# A minibinder against ribosomal protein bL21

Target, large ribosomal subunit protein bL21: MYVIVEINGQQFKAEQGKKLFVHHIQNAESGAVVEFDKVLLVDNNGEVTVGVPTVEGAKVVCEVLSPLVKGDKVLVFHKKRRKGYRKLNGHRQQFTEVSIKEVIA

Starting binder, 84 residues: GGSAFSRRLRIKVPVPGEGRRFVQEVRFRSERLRERFLREALRLAQRIAAERASFREAKRRIRRFFRRFLGENPDARLLSESEQ

Predicted structure:
Amino acid sequence: MYVIVEINGQQFKAEQGKKLFVHHIQNAESGAVVEFDKVLLVDNNGEVTVGVPTVEGAKVVCEVLSPLVKGDKVLVFHKKRRKGYRKLNGHRQQFTEVSIKEVIA
Amino acid sequence: GGSAFSRRLRIKVPVPGEGRRFVQEVRFRSERLRERFLREALRLAQRIAAERASFREAKRRIRRFFRRFLGENPDARLLSESEQ
Repeated sequence: MYVIVEINGQQFKAEQGKKLFVHHIQNAESGAVVEFDKVLLVDNNGEVTVGVPTVEGAKVVCEVLSPLVKGDKVLVFHKKRRKGYRKLNGHRQQFTEVSIKEVIA
Repeated sequence: GGSAFSRRLRIKVPVPGEGRRFVQEVRFRSERLRERFLREALRLAQRIAAERASFREAKRRIRRFFRRFLGENPDARLLSESEQ
């Protein structure tokens, strides 16, 4: 079972036991519980519910692993490595690493 | 991939304003085709919500999407359609 959850304007595929890198969550600490309730789609082994705009009663329960992770690591993870970007831009996005503990649908 | 039409999905799209669901059962020959279909269905659902379409209008747009997608992709087949 997986869901599509919207967090801060971005869509993420969420499965129990997987990890996400989301935009930095202010004042989050390792071990903190964070819930995301903007679930757009639920796929329960072929039983798909699509939200208009959200699937009511669905949520993703996460635990913070790393409160602050700097930019390049997430970009390399998603597309390909960007070895030179620090030298070119000098900008670094801030992320929070979370573990998906439970997907309630 | 595998056997023809082996990627069966039951898709439940709730429609705003009436509490009803428009249910489609579609079989796909490949996982890639299924994933593309779901991405497009999600985009349509978000547009329907943003436009605050009536149930009748939402149903019409969903049916049009299905007809177009299935006409363009013979490896996907509509099995059933209903309202709840």

The site centred on the target's strand from E47 to V50 and its flanking loops. The binder's first strand paired with it, R10 and K12 making backbone hydrogen bonds to the target's G46, V48 and V50 and salt bridges to its E47. The binder's first helix covered the target's L40, V48, V52 and P53, and its R34 formed a salt bridge with target D43.

All structures and outcomes described here are computed predictions that have not been verified by experiment. Each variant was made from, and compared with, the current lead. Mutations always refer to the binder.

## R10H, L42K and A45Q

This variant was predicted to impair binding severely, and no reliable complex emerged. Binder R10 had paired with target E47, L42 had rested on target L40, and A45 had lain near target V50 to P53. Placing lysine and glutamine against that nonpolar patch may have been costly.

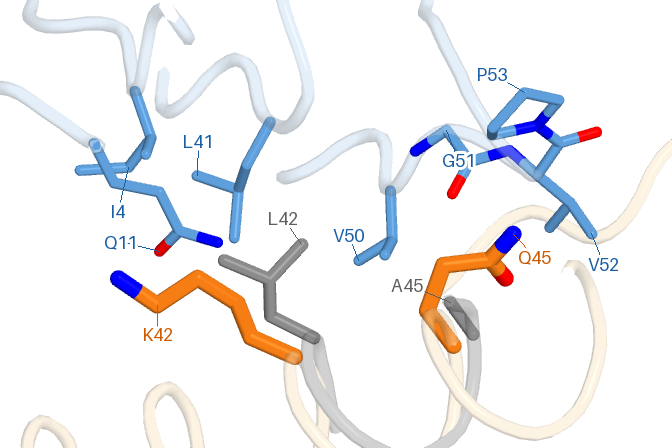
A45Q and L42K overlaid on the earlier pose near target L41, V50 and V52, with old side chains gray, new ones orange and target residues blue. The close-ups each come from a single predicted structure, whose polar contacts are dashed; the text counts only contacts that most of the models share.

## Q24V, R34M and I62V

Together these mutations were predicted to improve binding, and the variant became the current lead. Methionine at helix position 34 gave up the salt bridge to target D43, which R7 on the binder's first strand took over. Binder L38 loosened from target V48. Positions 24 and 62 made no lasting target contact, so the gain may have come from the new charge pairing or from the binder's own fold.

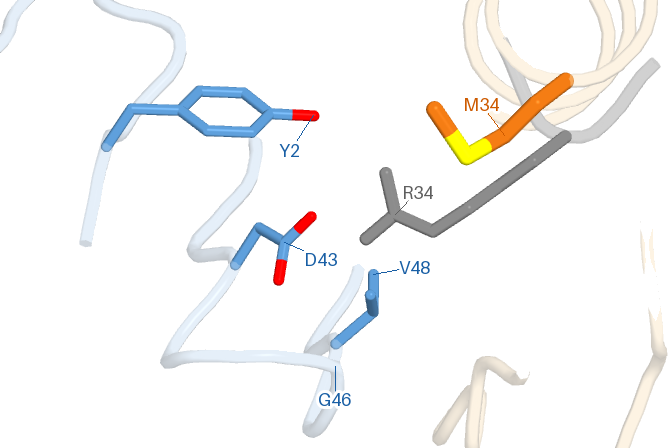
R34M with target Y2, D43, G46 and V48.

## R10K, K12A and V13I

Predicted binding was essentially unchanged, and the current lead stayed. Binder positions 10 and 12 both lost their salt bridges to target E47 but kept their backbone hydrogen bonds, while I13 covered target V50 as valine had. This suggested that strand pairing mattered more than those charges.

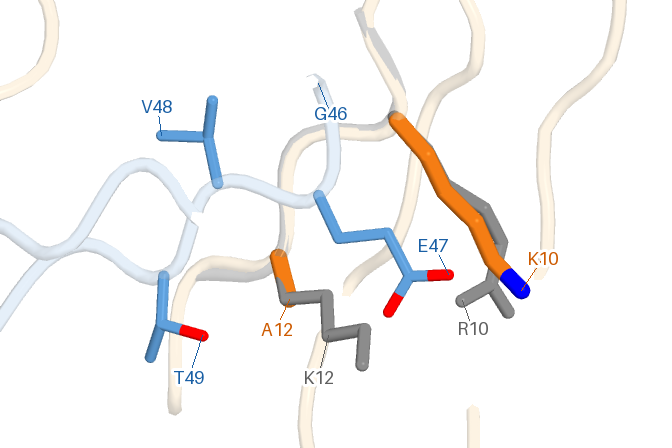
R10K and K12A with target G46 to T49.

## R7Y, R10K and L38M

The model predicted that this set would greatly impair binding. Tyrosine at binder position 7 lost the salt bridge to target D43, and M38 only grazed the target, much like leucine. K10 kept the strand pairing and had been tolerated in the previous variant, making R7Y or L38M the likelier cause.

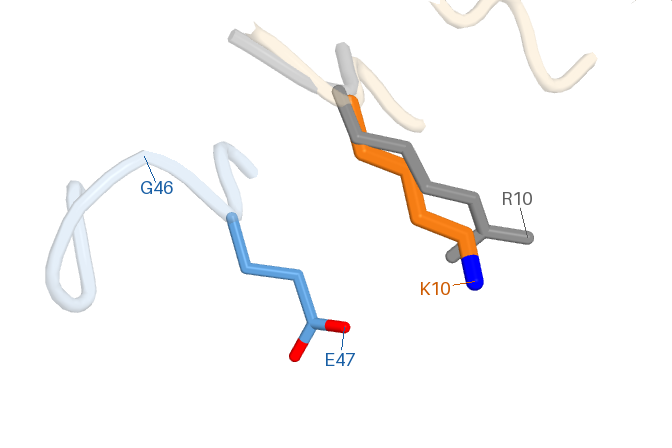
R10K with target G46 and E47.

## L9S, K12H and L42A

These mutations were predicted to impair binding. Serine largely gave up binder L9's packing on target G46 and V48, while H12 hydrogen-bonded to target E47 in place of the salt bridge. Binder A42 still reached target L40, but I48 left target V52. Thinner nonpolar coverage plausibly outweighed a new salt bridge between binder E35 and target K13.

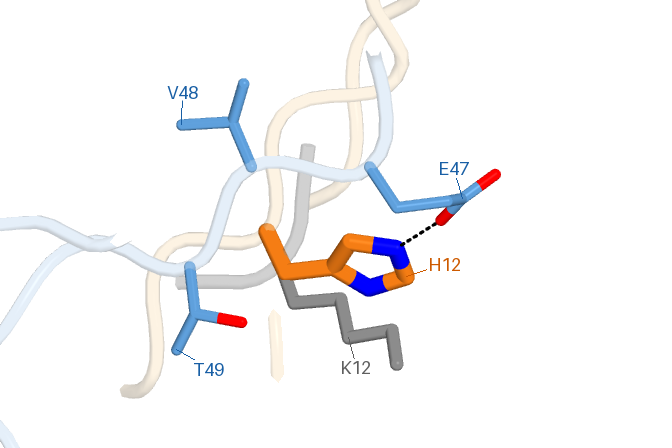
K12H with target E47, V48 and T49.

## R10Y, L38H and A49Y

A steep loss of binding was predicted, with no dependable docking. Binder R10 had engaged target E47, L38 had skimmed target Y2, L41 and V48, and A49 had sat against target V52 and P53. Tyrosine may have been too large for that last position, though no mutation was tested alone.

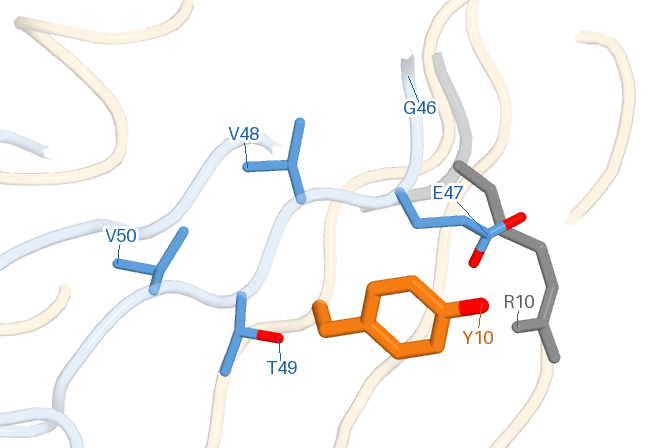
R10Y overlaid on the earlier pose, with target G46 to V50.

## I11W, P14V and P16F

This combination was predicted to impair binding heavily and left the binder's placement uncertain. Binder I11 had packed on target V48 and P16 on target V52, with P14 lying close by. Adding large rings while removing both prolines could have disturbed the strand and its following loop.

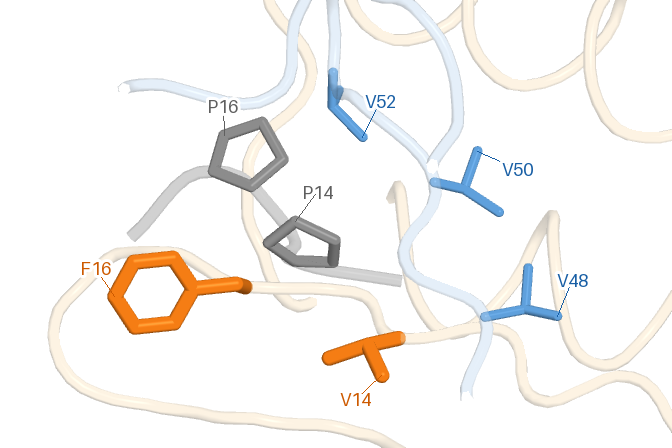
P16F and P14V overlaid on the earlier pose, with target V48, V50 and V52.

## K12Y, R21F and L38R

Binding was predicted to be far weaker, and no trustworthy complex formed. Tyrosine replaced the binder lysine that had paired with target E47, while R21, on the second strand, had made no steady contact. Arginine at 38 would have brought charge near the target's nonpolar L41 and V48, a possible mismatch.

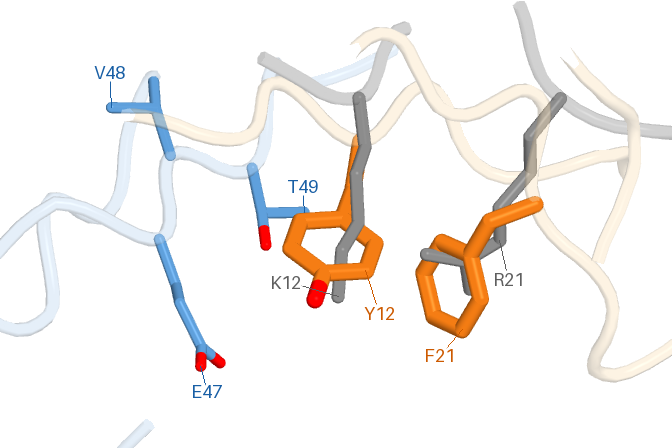
K12Y and R21F with target E47, V48 and T49.

## I11F, K12V and P16W

The variant was predicted to impair binding sharply. Binder F11 still packed on target V48, and V12 kept its backbone bonds while trading the target's E47 for T49. W16, however, hardly reached target V52, where proline had fitted. The binder also lost R7's bridge to target D43 and Q46's packing on target P53, suggesting poorer seating at both ends.

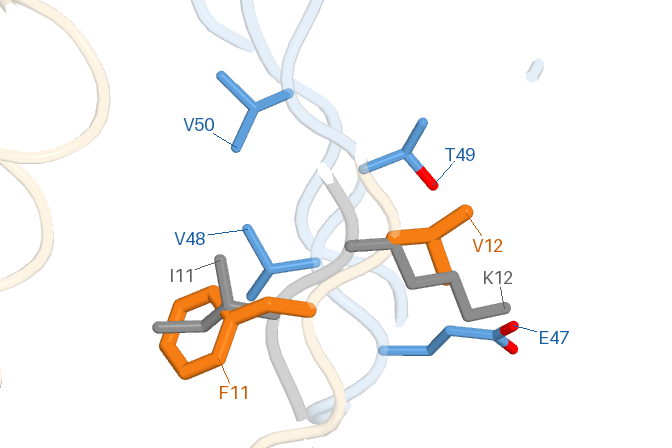
K12V and I11F with target E47 to V50.

## K12I, R21E and I48S

These changes were expected to impair binding. Binder I12 kept the strand pairing and touched target E47 without a salt bridge, and E21 made no steady contact. Serine at helix position 48 lost isoleucine's packing on target V52, and binder I11 slipped off target V48. Since the E47 bridge had appeared dispensable, lost nonpolar contact was the more plausible explanation.

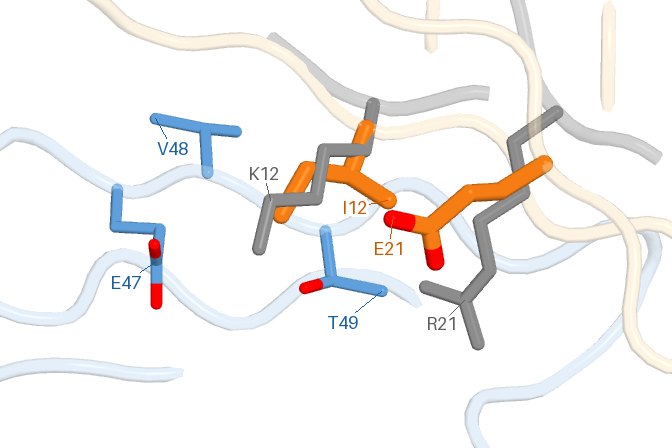
K12I and R21E with target E47, V48 and T49.

## R10I, A41L and L42F

Predicted binding fell considerably. On the binder's helix, L41 gained packing on target V50, and F42 extended from target L40 to I4 and Q11. The strand kept its backbone bonds but lost its salt bridges to target D43 and E47, along with I11's packing on target V48. The bulkier helix face may have shifted it.

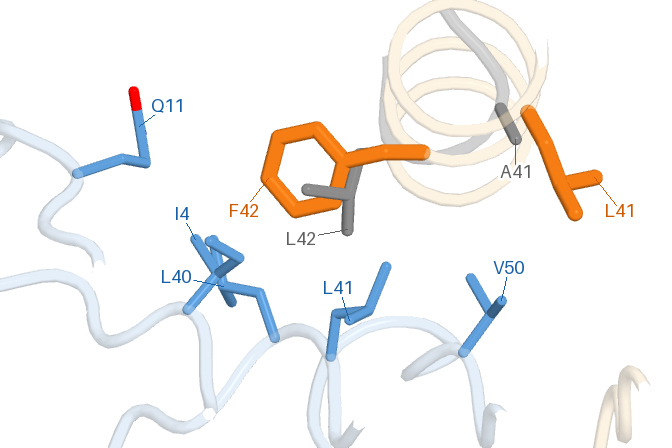
L42F and A41L with target I4, Q11, L40, L41 and V50.

## R7H, L38N and Q46M

This set was predicted to impair binding drastically, yielding no convincing pose. Histidine, mostly neutral, was a poor substitute for binder R7 opposite target D43, and methionine could not reproduce binder Q46's hydrogen bond to the backbone of target P53. Asparagine also made helix position 38 polar. Any of these could have contributed.

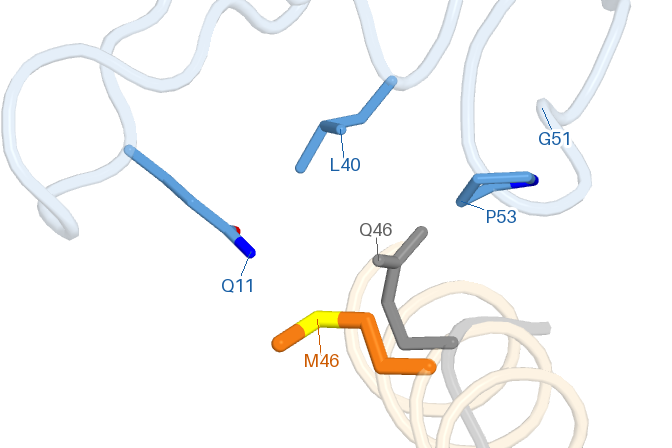
Q46M overlaid on the earlier pose, with target Q11, L40, G51 and P53.

## G2P, L9F and A45V

The prediction was for much weaker binding. Binder P2 stayed clear of the target, V45 gained packing on target V50 and V52, and F9 touched target V48 but no longer G46. The backbone bond to target G46 moved from binder R10 to R8, suggesting that the added bulk distorted the strand pairing.

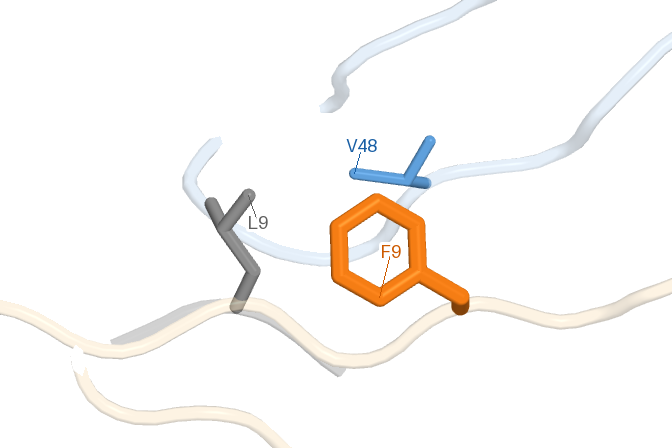
L9F with target V48, the old binder overlaid on the new pose.

## P16N, A45I and A49L

Here the mutations were predicted to impair binding. Binder I45 gained packing on target V50, but L49 held only target V52, where alanine had also reached P53. Binder N16 and I48 lost target V52, and Q46 lost its packing on P53. The larger side chains may have propped the helix off this loop, despite new salt bridges to target K13.

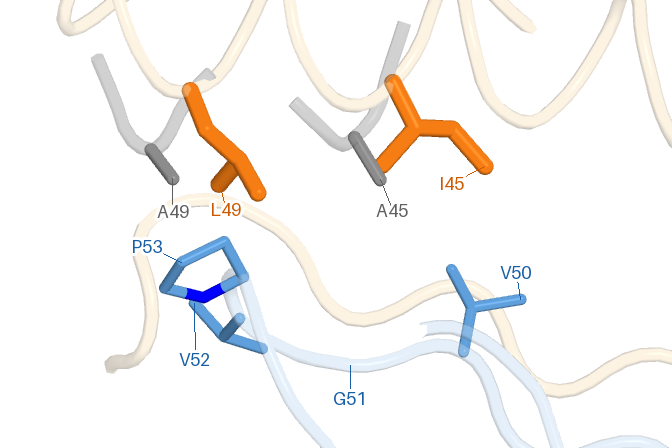
A49L and A45I with target V50 to P53.

## R21H, L38W and A49W

This variant was predicted to impair binding substantially. Binder W38 gained packing on target Y2, I4 and L41, whereas W49 lost target P53 and H21 made no steady contact. Binder L9 left target G46, K12 lost its bridge to E47, and P16 left V52. The tryptophans seemed to gain local contact at the expense of the wider fit.

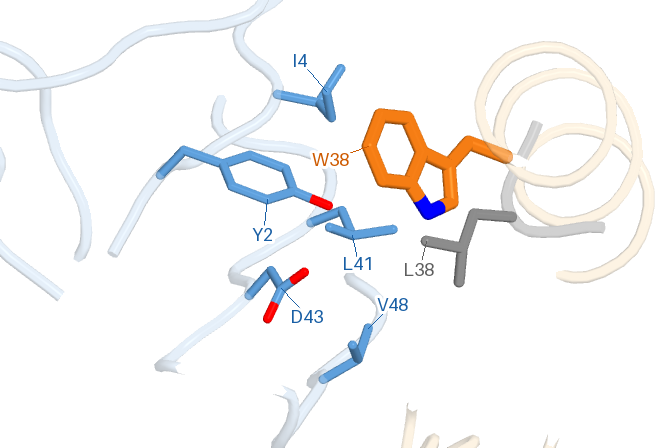
L38W with target Y2, I4, L41, D43 and V48.

## R7Y, R8T and K12L

A large drop in binding was predicted, without a credible docked structure. The mutations removed three positive charges from the binder's first strand, including the partners of target D43 and E47, while R8 had only brushed target G46. As with the earlier R7Y variant, leaving D43 unpaired was a plausible contributor.

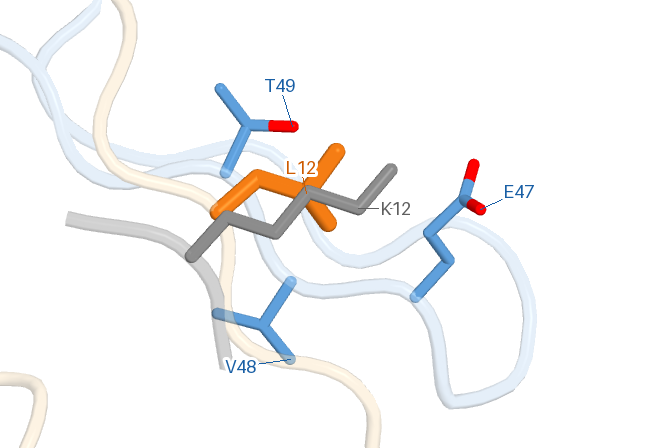
K12L with target E47, V48 and T49.

## E25V, A41L and F66Y

The model predicted that these mutations would improve binding, making this the current lead. Leucine at binder position 41 packed on target V50, which alanine had scarcely reached, and binder P14 gained contact with target T49. V25 and Y66 made no steady target contact but may have helped the fold. A41L had earlier fared poorly alongside R10I and L42F, so its own contribution remained uncertain.

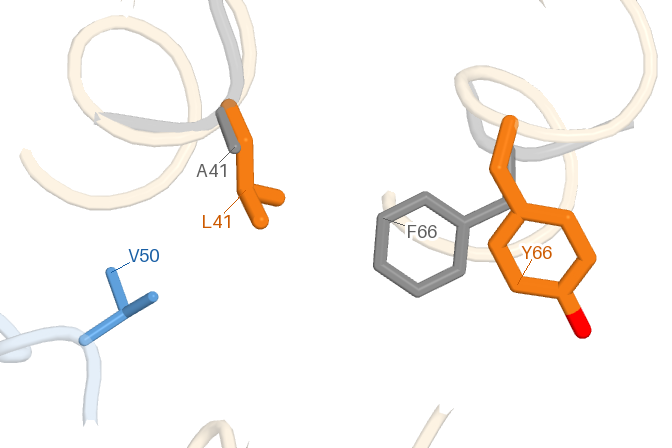
A41L and F66Y with target V50.

## L9F, A45V and R77E

These mutations were predicted to impair binding strongly. Binder F9 kept target G46 but lost V48, and E77 stayed off the interface. V45 packed on target V50 and V52, while binder L41 lost V50, suggesting competition for space. Binder R7 also exchanged its bridge to target D43 for a hydrogen bond to the backbone of N45.

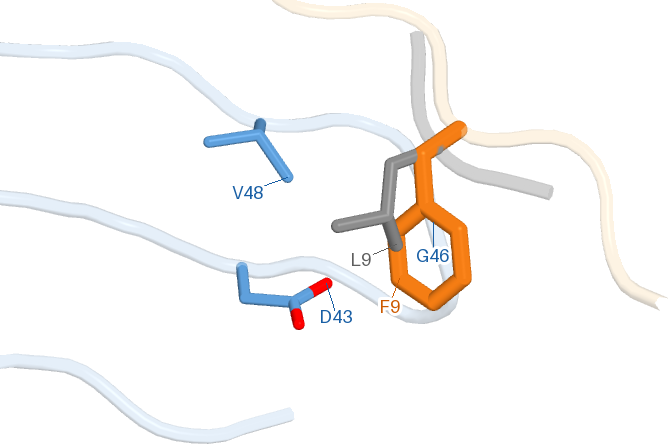
L9F with target D43, G46 and V48.

## The final design and the target's preferences

The best design carried Q24V, E25V, R34M, A41L, I62V and F66Y. It had a confidently modelled interface and was predicted to bind far better than the start.

Final binder: GGSAFSRRLRIKVPVPGEGRRFVVVVRFRSERLMERFLRELLRLAQRIAAERASFREAKRRVRRFYRRFLGENPDARLLSESEQ

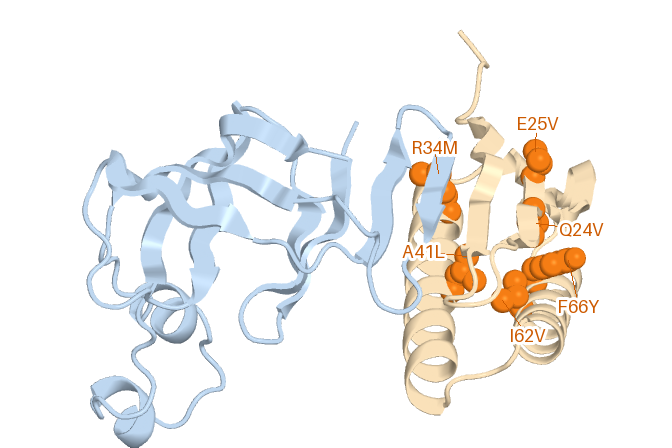
The final complex, with the target pale blue, the binder pale orange and side chains changed from the start as orange spheres.

The predictions favored a binder strand paired through positions 10 and 12 with the backbone of target G46, V48 and V50. They favored arginine at binder position 7 opposite target D43, whereas the salt bridges to target E47 could be given up in at least one setting.

The nonpolar surface was best served by aliphatic side chains: binder L9 and I11 on target V48, V13 and L41 on target V50, L42 on target L40, and P16 and I48 on target V52. Binder Q46 supplied a hydrogen bond to the backbone of target P53, with small alanines at 45 and 49 apparently letting the helix sit close.

The predictions argued against enlarging those alanines, replacing L38, putting polar residues on the nonpolar patch, or adding aromatic bulk to the interface. Because mutations always came in groups, these preferences describe patterns across variants rather than isolated effects.